The target is a plasmid stabilization system protein from Betaproteobacteria: MSQARFLEEAEAEFLKEVQYYAGVQASGAERFRTAIEEATARALVFPMAGLSYIARTRRVFVKGYPFFLVYRLETGGIVVFAVVHESRGPGYWLSRAR

The starting nanobody, numbered sequentially along its chain: QVQLQESGGGLVQAGGSLRLSCAASGSTGIIFLMGWYRQAPGKEREFVAAITSGGSTYYADSVKGRFTISRDNAKNTVYLQMNSLKPEDTAVYYCAVRESIFYSPAYWGQGTQVTVSS

The two are predicted to dock like this:
Amino acid sequence: MSQARFLEEAEAEFLKEVQYYAGVQASGAERFRTAIEEATARALVFPMAGLSYIARTRRVFVKGYPFFLVYRLETGGIVVFAVVHESRGPGYWLSRAR
Amino acid sequence: QVQLQESGGGLVQAGGSLRLSCAASGSTGIIFLMGWYRQAPGKEREFVAAITSGGSTYYADSVKGRFTISRDNAKNTVYLQMNSLKPEDTAVYYCAVRESIFYSPAYWGQGTQVTVSS
């Protein structure tokens, strides 16, 4: 079974947003976590289905949220570099994908 | 720590059906991803189907439309309904799970044989 390896920075971004959505509405944290899991599964099962993006990465959108995952194919699965809010530019995570 | 037990394999004529089951024990919550892989003699293990905790399903092209994956989250059990079976579906079928997207090993069952005769 393929593995999604989140970089520590990407995991931290996920946990920060889980905390944010926990404060917005009941079950908000769980719904956001599920949406991230669904996006991760799509990228894991069909790594080439993600949209081509910068720095030889791909992105997959998080359904129902203004986020996408930035990832690259690697032996045994994918590496996830960032959980990106659609309003942010790429500069802050680009060095992770070198 | 997670243990998997497959069942439901056997011998069936082409065009027939089988239903595989895989019960997961030892998990402390709802499992992120459950799936089926298969390995025919002399070939590499290949992806068959997967289902997320949220119920989204994924299929290899070779089985799409014939196989249906489902799960029972209360029982931590995944199923594979295999219809319109062909001799090329003959393989050992393995259940595999991943508990979470972070720091989670993949767990594998011991496999169950499916044989489809012409």

Nothing here was measured; every structure and outcome is a computed prediction.

Would S56R/Y58E/A96W outcompete the starting nanobody, our reference? In CDR2, Ser56 hydrogen-bonds to the target's Glu38 and Tyr58 lies across its Ala41, Arg42, Val45 and Phe46; in CDR3, Ala96 touches the target's Met1.

No, it is predicted to lose badly, with no reliable placement on the target. Glutamate probably suits Tyr58's largely nonpolar patch poorly, though any of the edits could be responsible.

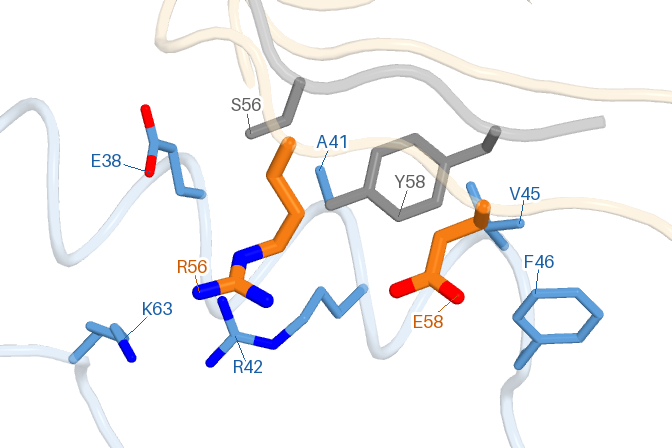
Y58E and S56R near the target's Glu38, Arg42 and Phe46, with old side chains gray, new ones orange and target residues blue. Only one of the repeated predictions is pictured each time, with dashes for its possible hydrogen bonds; the discussion ignores those that don't recur across predictions.

In the model, does F32V/L33S/G55Y tighten or loosen the complex? CDR1's Phe32 rests against the target's Glu37, Thr40 and Ala41, and Leu33 against its Met1; CDR2's Gly55 grazes the target's Glu38.

It loosens the modelled complex greatly, leaving the arrangement uncertain. Shrinking two neighboring hydrophobic side chains may remove too much contact surface.

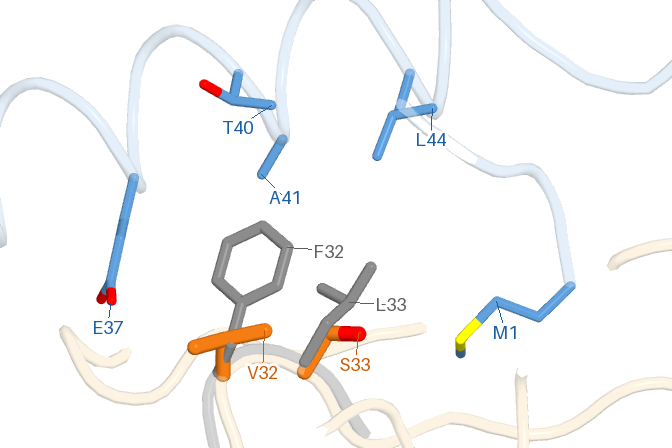
F32V and L33S, laid onto the earlier pose, near the target's Met1, Glu37 and Thr40.

Would I regret ordering Y58K/R98Y/F102R? Tyr58 covers the target's Val45 patch. In CDR3, Arg98 hydrogen-bonds to the backbone of the target's Met1 and Ser2 and touches its Gln3, while Phe102 meets its Phe6, Glu11 and Phe14.

Probably; predicted binding is far worse, and no dependable complex emerges. Two aromatic contacts give way to charged side chains, a plausible cost that cannot be separated from the change at 98.

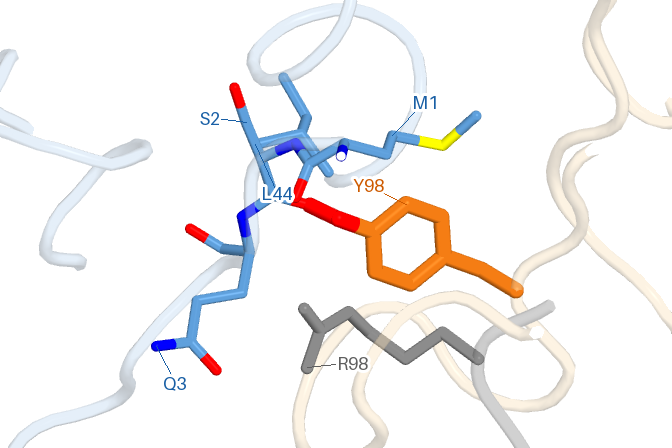
R98Y beside the target's Met1, Ser2 and Gln3.

Is L33M/G35R/S56E likely to improve, impair or maintain binding? CDR1's Leu33 contacts the target's Met1, which Gly35 only brushes, and Ser56 bonds to the target's Glu38.

Predicted binding is severely impaired, and the nanobody finds no clear position. Arg35 may crowd the space around the target's Met1, and Glu56 may repel its Glu38.

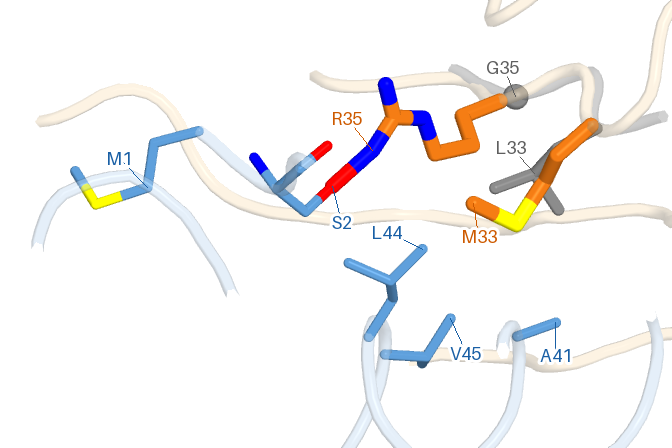
L33M and G35R near the target's Met1 and Leu44.

Would A96F/F102R/A106R outcompete the reference? Within CDR3, Ala96 touches the target's Met1, Ala106 skims it, and Phe102 sits against the target's Phe6, Glu11 and Phe14.

No, it is expected to lose heavily, without a trustworthy binding mode. Arginine could pair with the target's Glu11 but may serve the two phenylalanines poorly. Added bulk around its Met1 is another suspect.

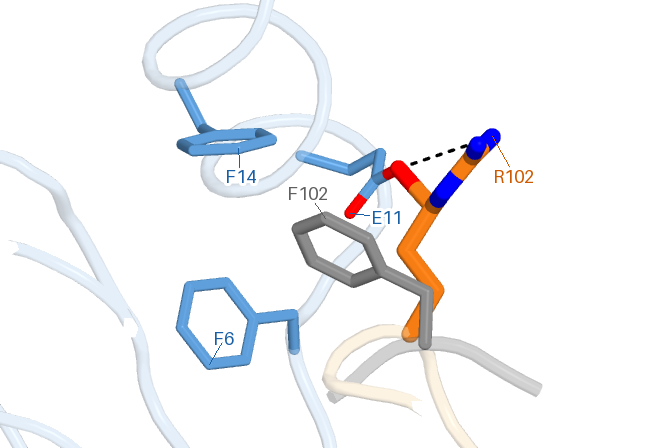
F102R beside the target's Phe6, Glu11 and Phe14.

Does F32I/Y103S tighten or loosen the modelled complex? Phe32 lies on the target's helix at Glu37, Thr40 and Ala41, while CDR3's Tyr103 just reaches the target's Glu11.

It loosens it drastically in the prediction, leaving no settled pose. Branched isoleucine may not reproduce a flat ring's fit, although losing Tyr103 could also matter.

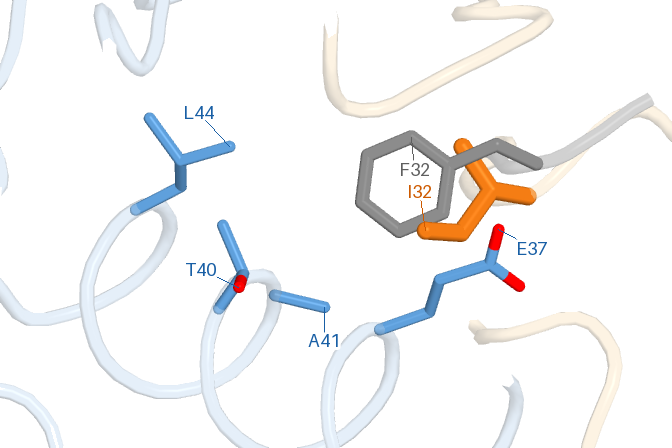
F32I near the target's Glu37, Thr40 and Ala41.

Is F32L/Y59W/A106T an order I would regret? Phe32 contacts that same helix, while CDR2's Tyr59 and CDR3's Ala106 lightly touch the target's Phe46 and Met1, respectively.

Probably; computed binding falls sharply, and the placement is unreliable. Valine, isoleucine and leucine at 32 have all appeared in much weaker designs, suggesting that hydrophobicity alone is insufficient, though each had companion edits.

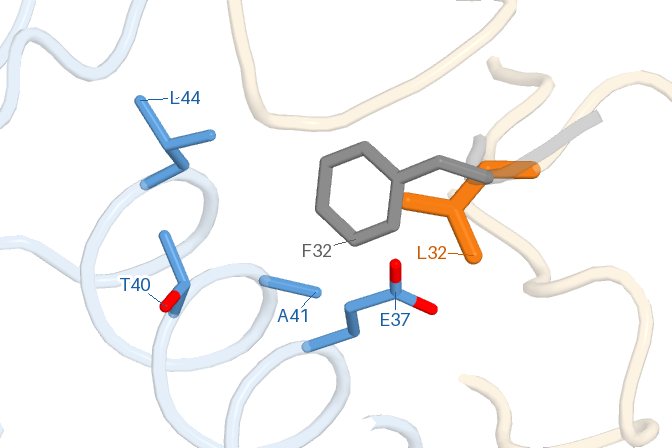
F32L near the target's Glu37, Thr40 and Ala41.

Should Y58S/R98P/I101P improve, impair or maintain binding? Tyr58 covers the target's Val45 patch, Arg98 holds its N-terminus, and CDR3's Ile101 nestles against its Phe6, Glu37 and Thr40.

Expect a large impairment; the model cannot settle on a complex. Serine offers little of tyrosine's surface, and two prolines may distort CDR3.

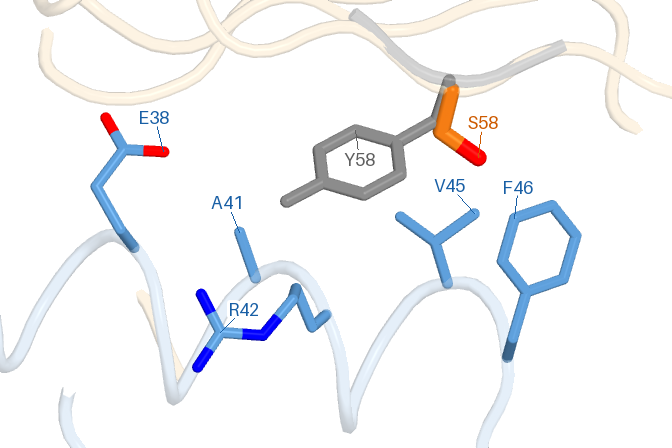
Y58S, laid onto the earlier pose, near the target's Arg42, Val45 and Phe46.

Would S56T/R98L outcompete the reference? Ser56 hydrogen-bonds to the target's Glu38, while Arg98 bonds to the backbone of its Met1 and Ser2 and touches its Gln3.

Yes, it is predicted to win, and it becomes the reference. Thr56 keeps the bond to the target's Glu38. Leu98 gives up the backbone bonds and lies against the target's Met1 and Gln3. Nonpolar contact with methionine may outweigh those bonds, but either edit could supply the gain.

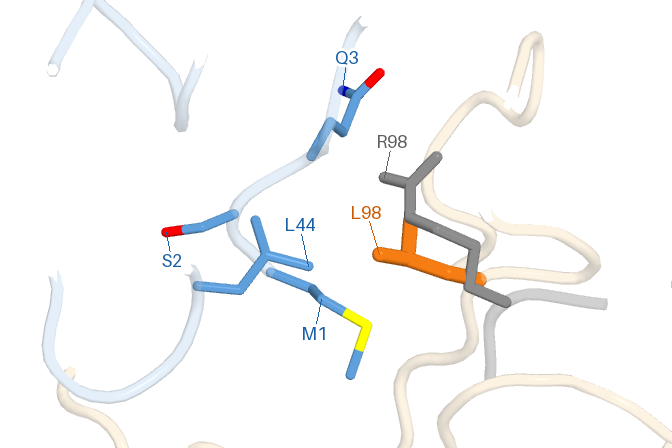
R98L beside the target's Met1, Ser2 and Gln3.

Does T52N/V97Y tighten or loosen the computed complex? CDR2's Thr52 both hydrogen-bonds to and leans against the target's Glu38; CDR3's Val97 has only a glancing contact with the target's Met1.

It loosens the computed complex greatly, and no convincing arrangement remains. Asparagine can donate hydrogen bonds but may have the wrong geometry here, or bulky Tyr97 may disturb the loop's base.

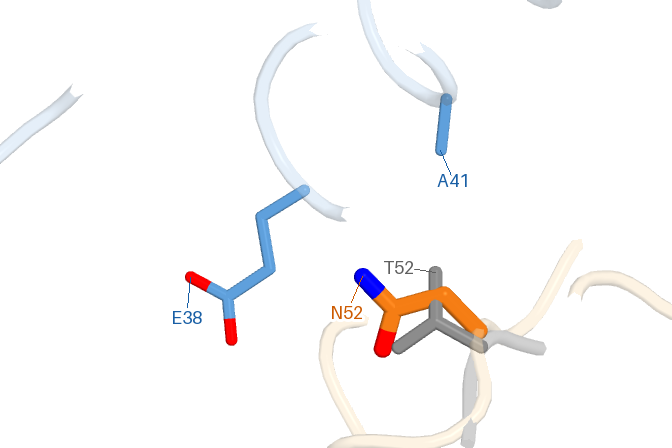
T52N near the target's Glu38 and Ala41.

Would I regret ordering I101F/S104T? Ile101 contacts the target's Phe6, Glu37 and Thr40, and CDR3's Ser104 grazes its Gln3.

Probably; predicted binding gets worse. Phe101 keeps those partners and adds the target's Phe14 and Ile36, while Thr104 still only grazes its Gln3. The extra contacts do not explain the decline; the ring may be an awkward fit.

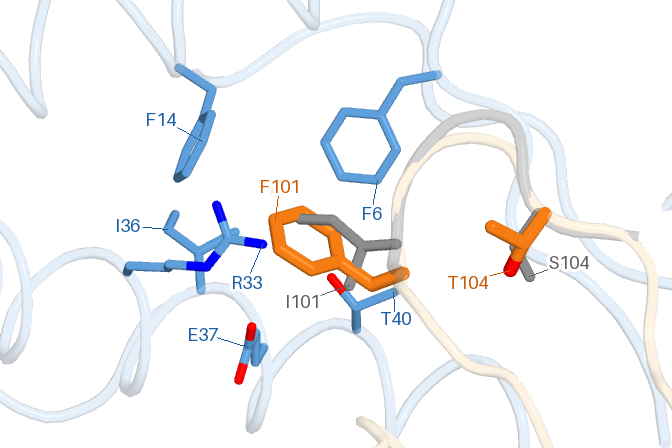
I101F and S104T, with the target's Phe6, Phe14 and Ile36.

Is S53R likely to improve, impair or maintain binding? Ser53, in CDR2, hydrogen-bonds to the target's Glu37.

It is predicted to improve binding and joins the reference. Arg53 forms a salt bridge with the target's Glu37. Since this is the only edit, pairing opposite charges is the likely reason.

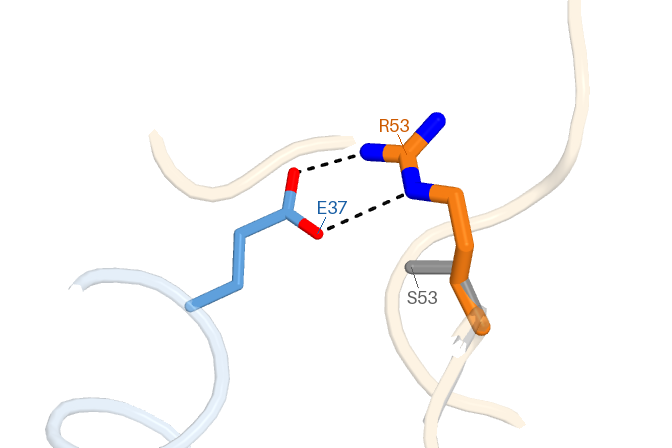
S53R beside the target's Glu37.

Would M34V/G55R/I101L outcompete the reference? CDR1's Met34 brushes the target's Met1, Gly55 now has no consistent partner, and Ile101 meets the target's Phe6, Glu37 and Thr40.

Yes, the model favors it, and all three edits enter the reference. Leu101 keeps those partners and also reaches the target's Phe14. Val34 and Arg55 only skim its Met1 and Glu38, respectively. Elsewhere, Ser104 gains a backbone hydrogen bond to the target's Gln3, and Phe32 loses a contact with its Leu44. Leucine's fit or added charge near the acidic helix may help, but neither is isolated.

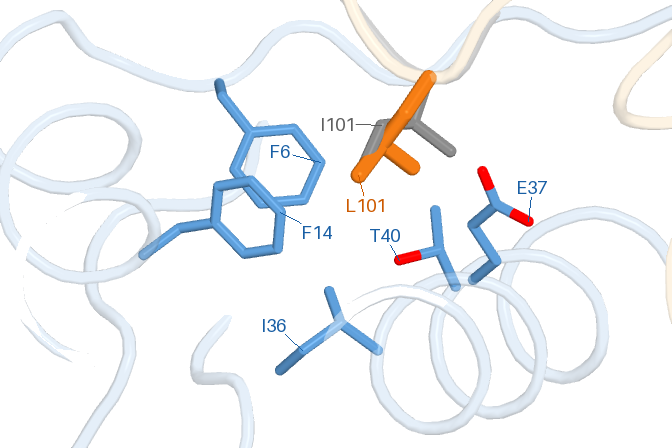
I101L among the target's Phe6, Phe14, Glu37 and Thr40.

In the model, does F32Y tighten or loosen the complex? Phe32 still rests on the target's Glu37, Thr40 and Ala41.

It loosens the modelled complex greatly. Tyr32 touches the target's Glu37 and Thr40 and hydrogen-bonds to the backbone of its Glu37 and Ala41, while Arg53 is no longer close to the target's like-charged Arg33. These changes sound helpful and do not explain the loss. Perhaps the hydroxyl is costly to bury or displaces the ring; together with the aliphatic variants, this suggests a close fit to phenylalanine.

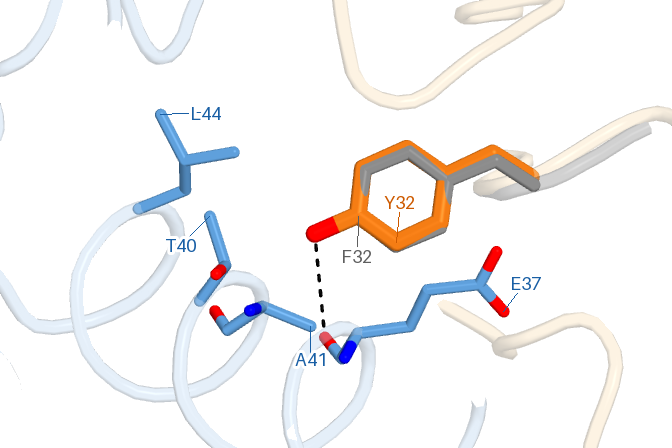
F32Y near the target's Glu37, Thr40 and Ala41.

Is L101F something I would regret ordering? Leu101 sits against the target's Phe6, Phe14, Glu37 and Thr40.

Probably; computed binding worsens. Phe101 adds the target's Ile36, Phe32 and Leu33 reach its Leu44, and framework Tyr37 bonds to its Met1 backbone. However, Leu98 and Ser104 lose the target's Gln3, and Tyr103 loses its Glu11. The larger ring seems to shift CDR3, consistent with the earlier Phe101 variant's decline.

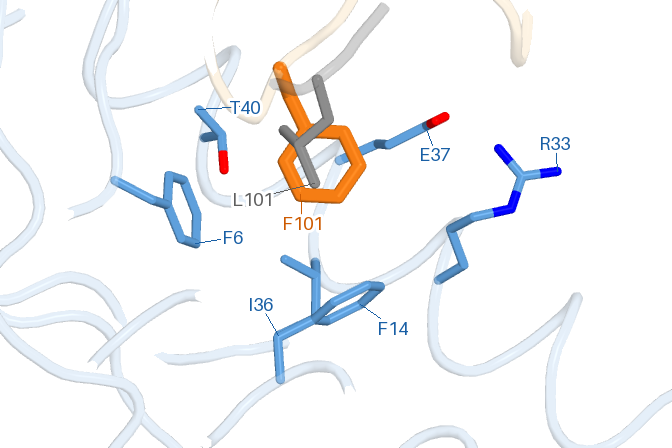
L101F among the target's Phe6, Phe14 and Ile36.

Should R53E improve, impair or maintain binding? Arg53 forms a salt bridge with the target's Glu37 but also lies near its positively charged Arg33.

Predicted binding is strongly impaired. Glu53 puts a negative charge beside the target's Glu37, and Leu101 loses contact with its Phe14. Arginine outperforms both serine and glutamate here, suggesting that Glu37 sets the charge preference.

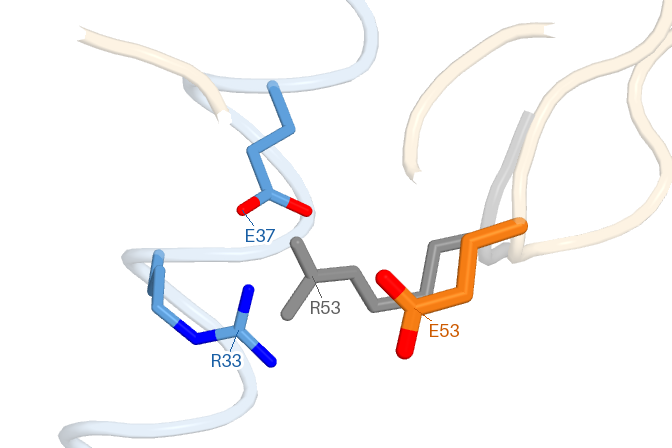
R53E near the target's Arg33 and Glu37.

Would Y58D outcompete the reference? Tyr58 spans the target's Ala41, Arg42, Val45 and Phe46.

No, it is predicted to lose by a wide margin, with no credible placement. This single edit suggests that a possible charge pair with the target's Arg42 cannot replace broad aromatic contact, which also fits the glutamate, lysine and serine variants.

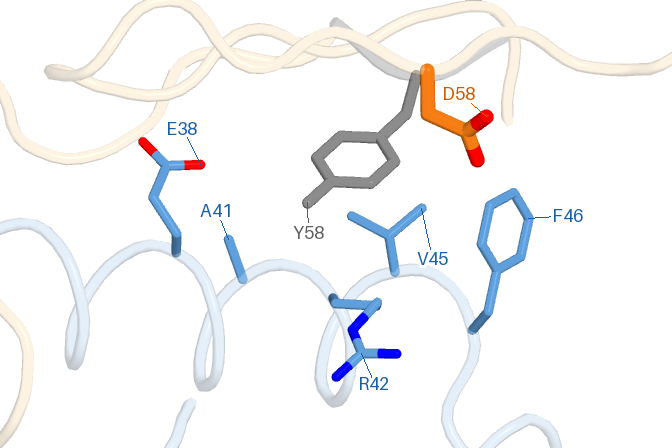
Y58D, laid onto the earlier pose, near the target's Arg42, Val45 and Phe46.

The best design carries M34V/S53R/G55R/S56T/R98L/I101L. It has a confidently modelled interface and is predicted to bind far better than the start: QVQLQESGGGLVQAGGSLRLSCAASGSTGIIFLVGWYRQAPGKEREFVAAITRGRTTYYADSVKGRFTISRDNAKNTVYLQMNSLKPEDTAVYYCAVLESLFYSPAYWGQGTQVTVSS

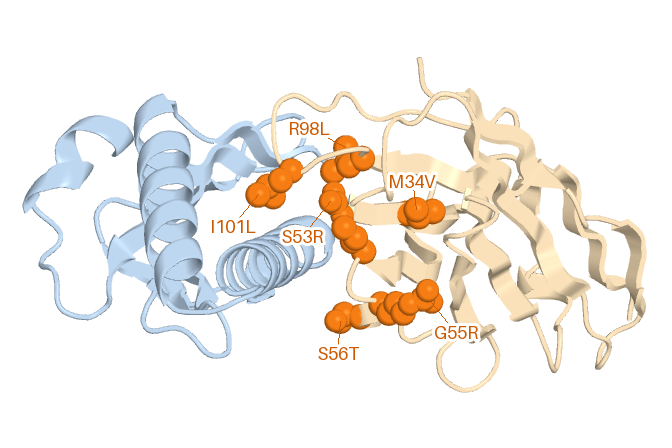
The final complex, with the target pale blue, the nanobody pale orange and side chains that differ from the start as orange spheres.

The predictions favor two aromatic anchors on the target's helix: the nanobody's Phe32 against Glu37, Thr40 and Ala41, and its Tyr58 across Ala41, Arg42, Val45 and Phe46. The helix's acidic residues suit a positive charge at nanobody position 53, facing Glu37, and small hydroxyl side chains at 52 and 56, facing Glu38.

Beside the target's Phe6 and Phe14, the models favor leucine at 101 and retain Phe102. The target's Met1 is cradled by the nanobody's Leu33, Leu98 and framework Tyr37 and Trp108, with small alanines at 96 and 106.

The clearest things to avoid in these predictions are tyrosine at 32, acidic residues at 53 or 58, and phenylalanine at 101. Prolines in CDR3, arginine at 102 and added bulk at 35, 96 or 106 also look unfavorable, though they were tried only in combinations.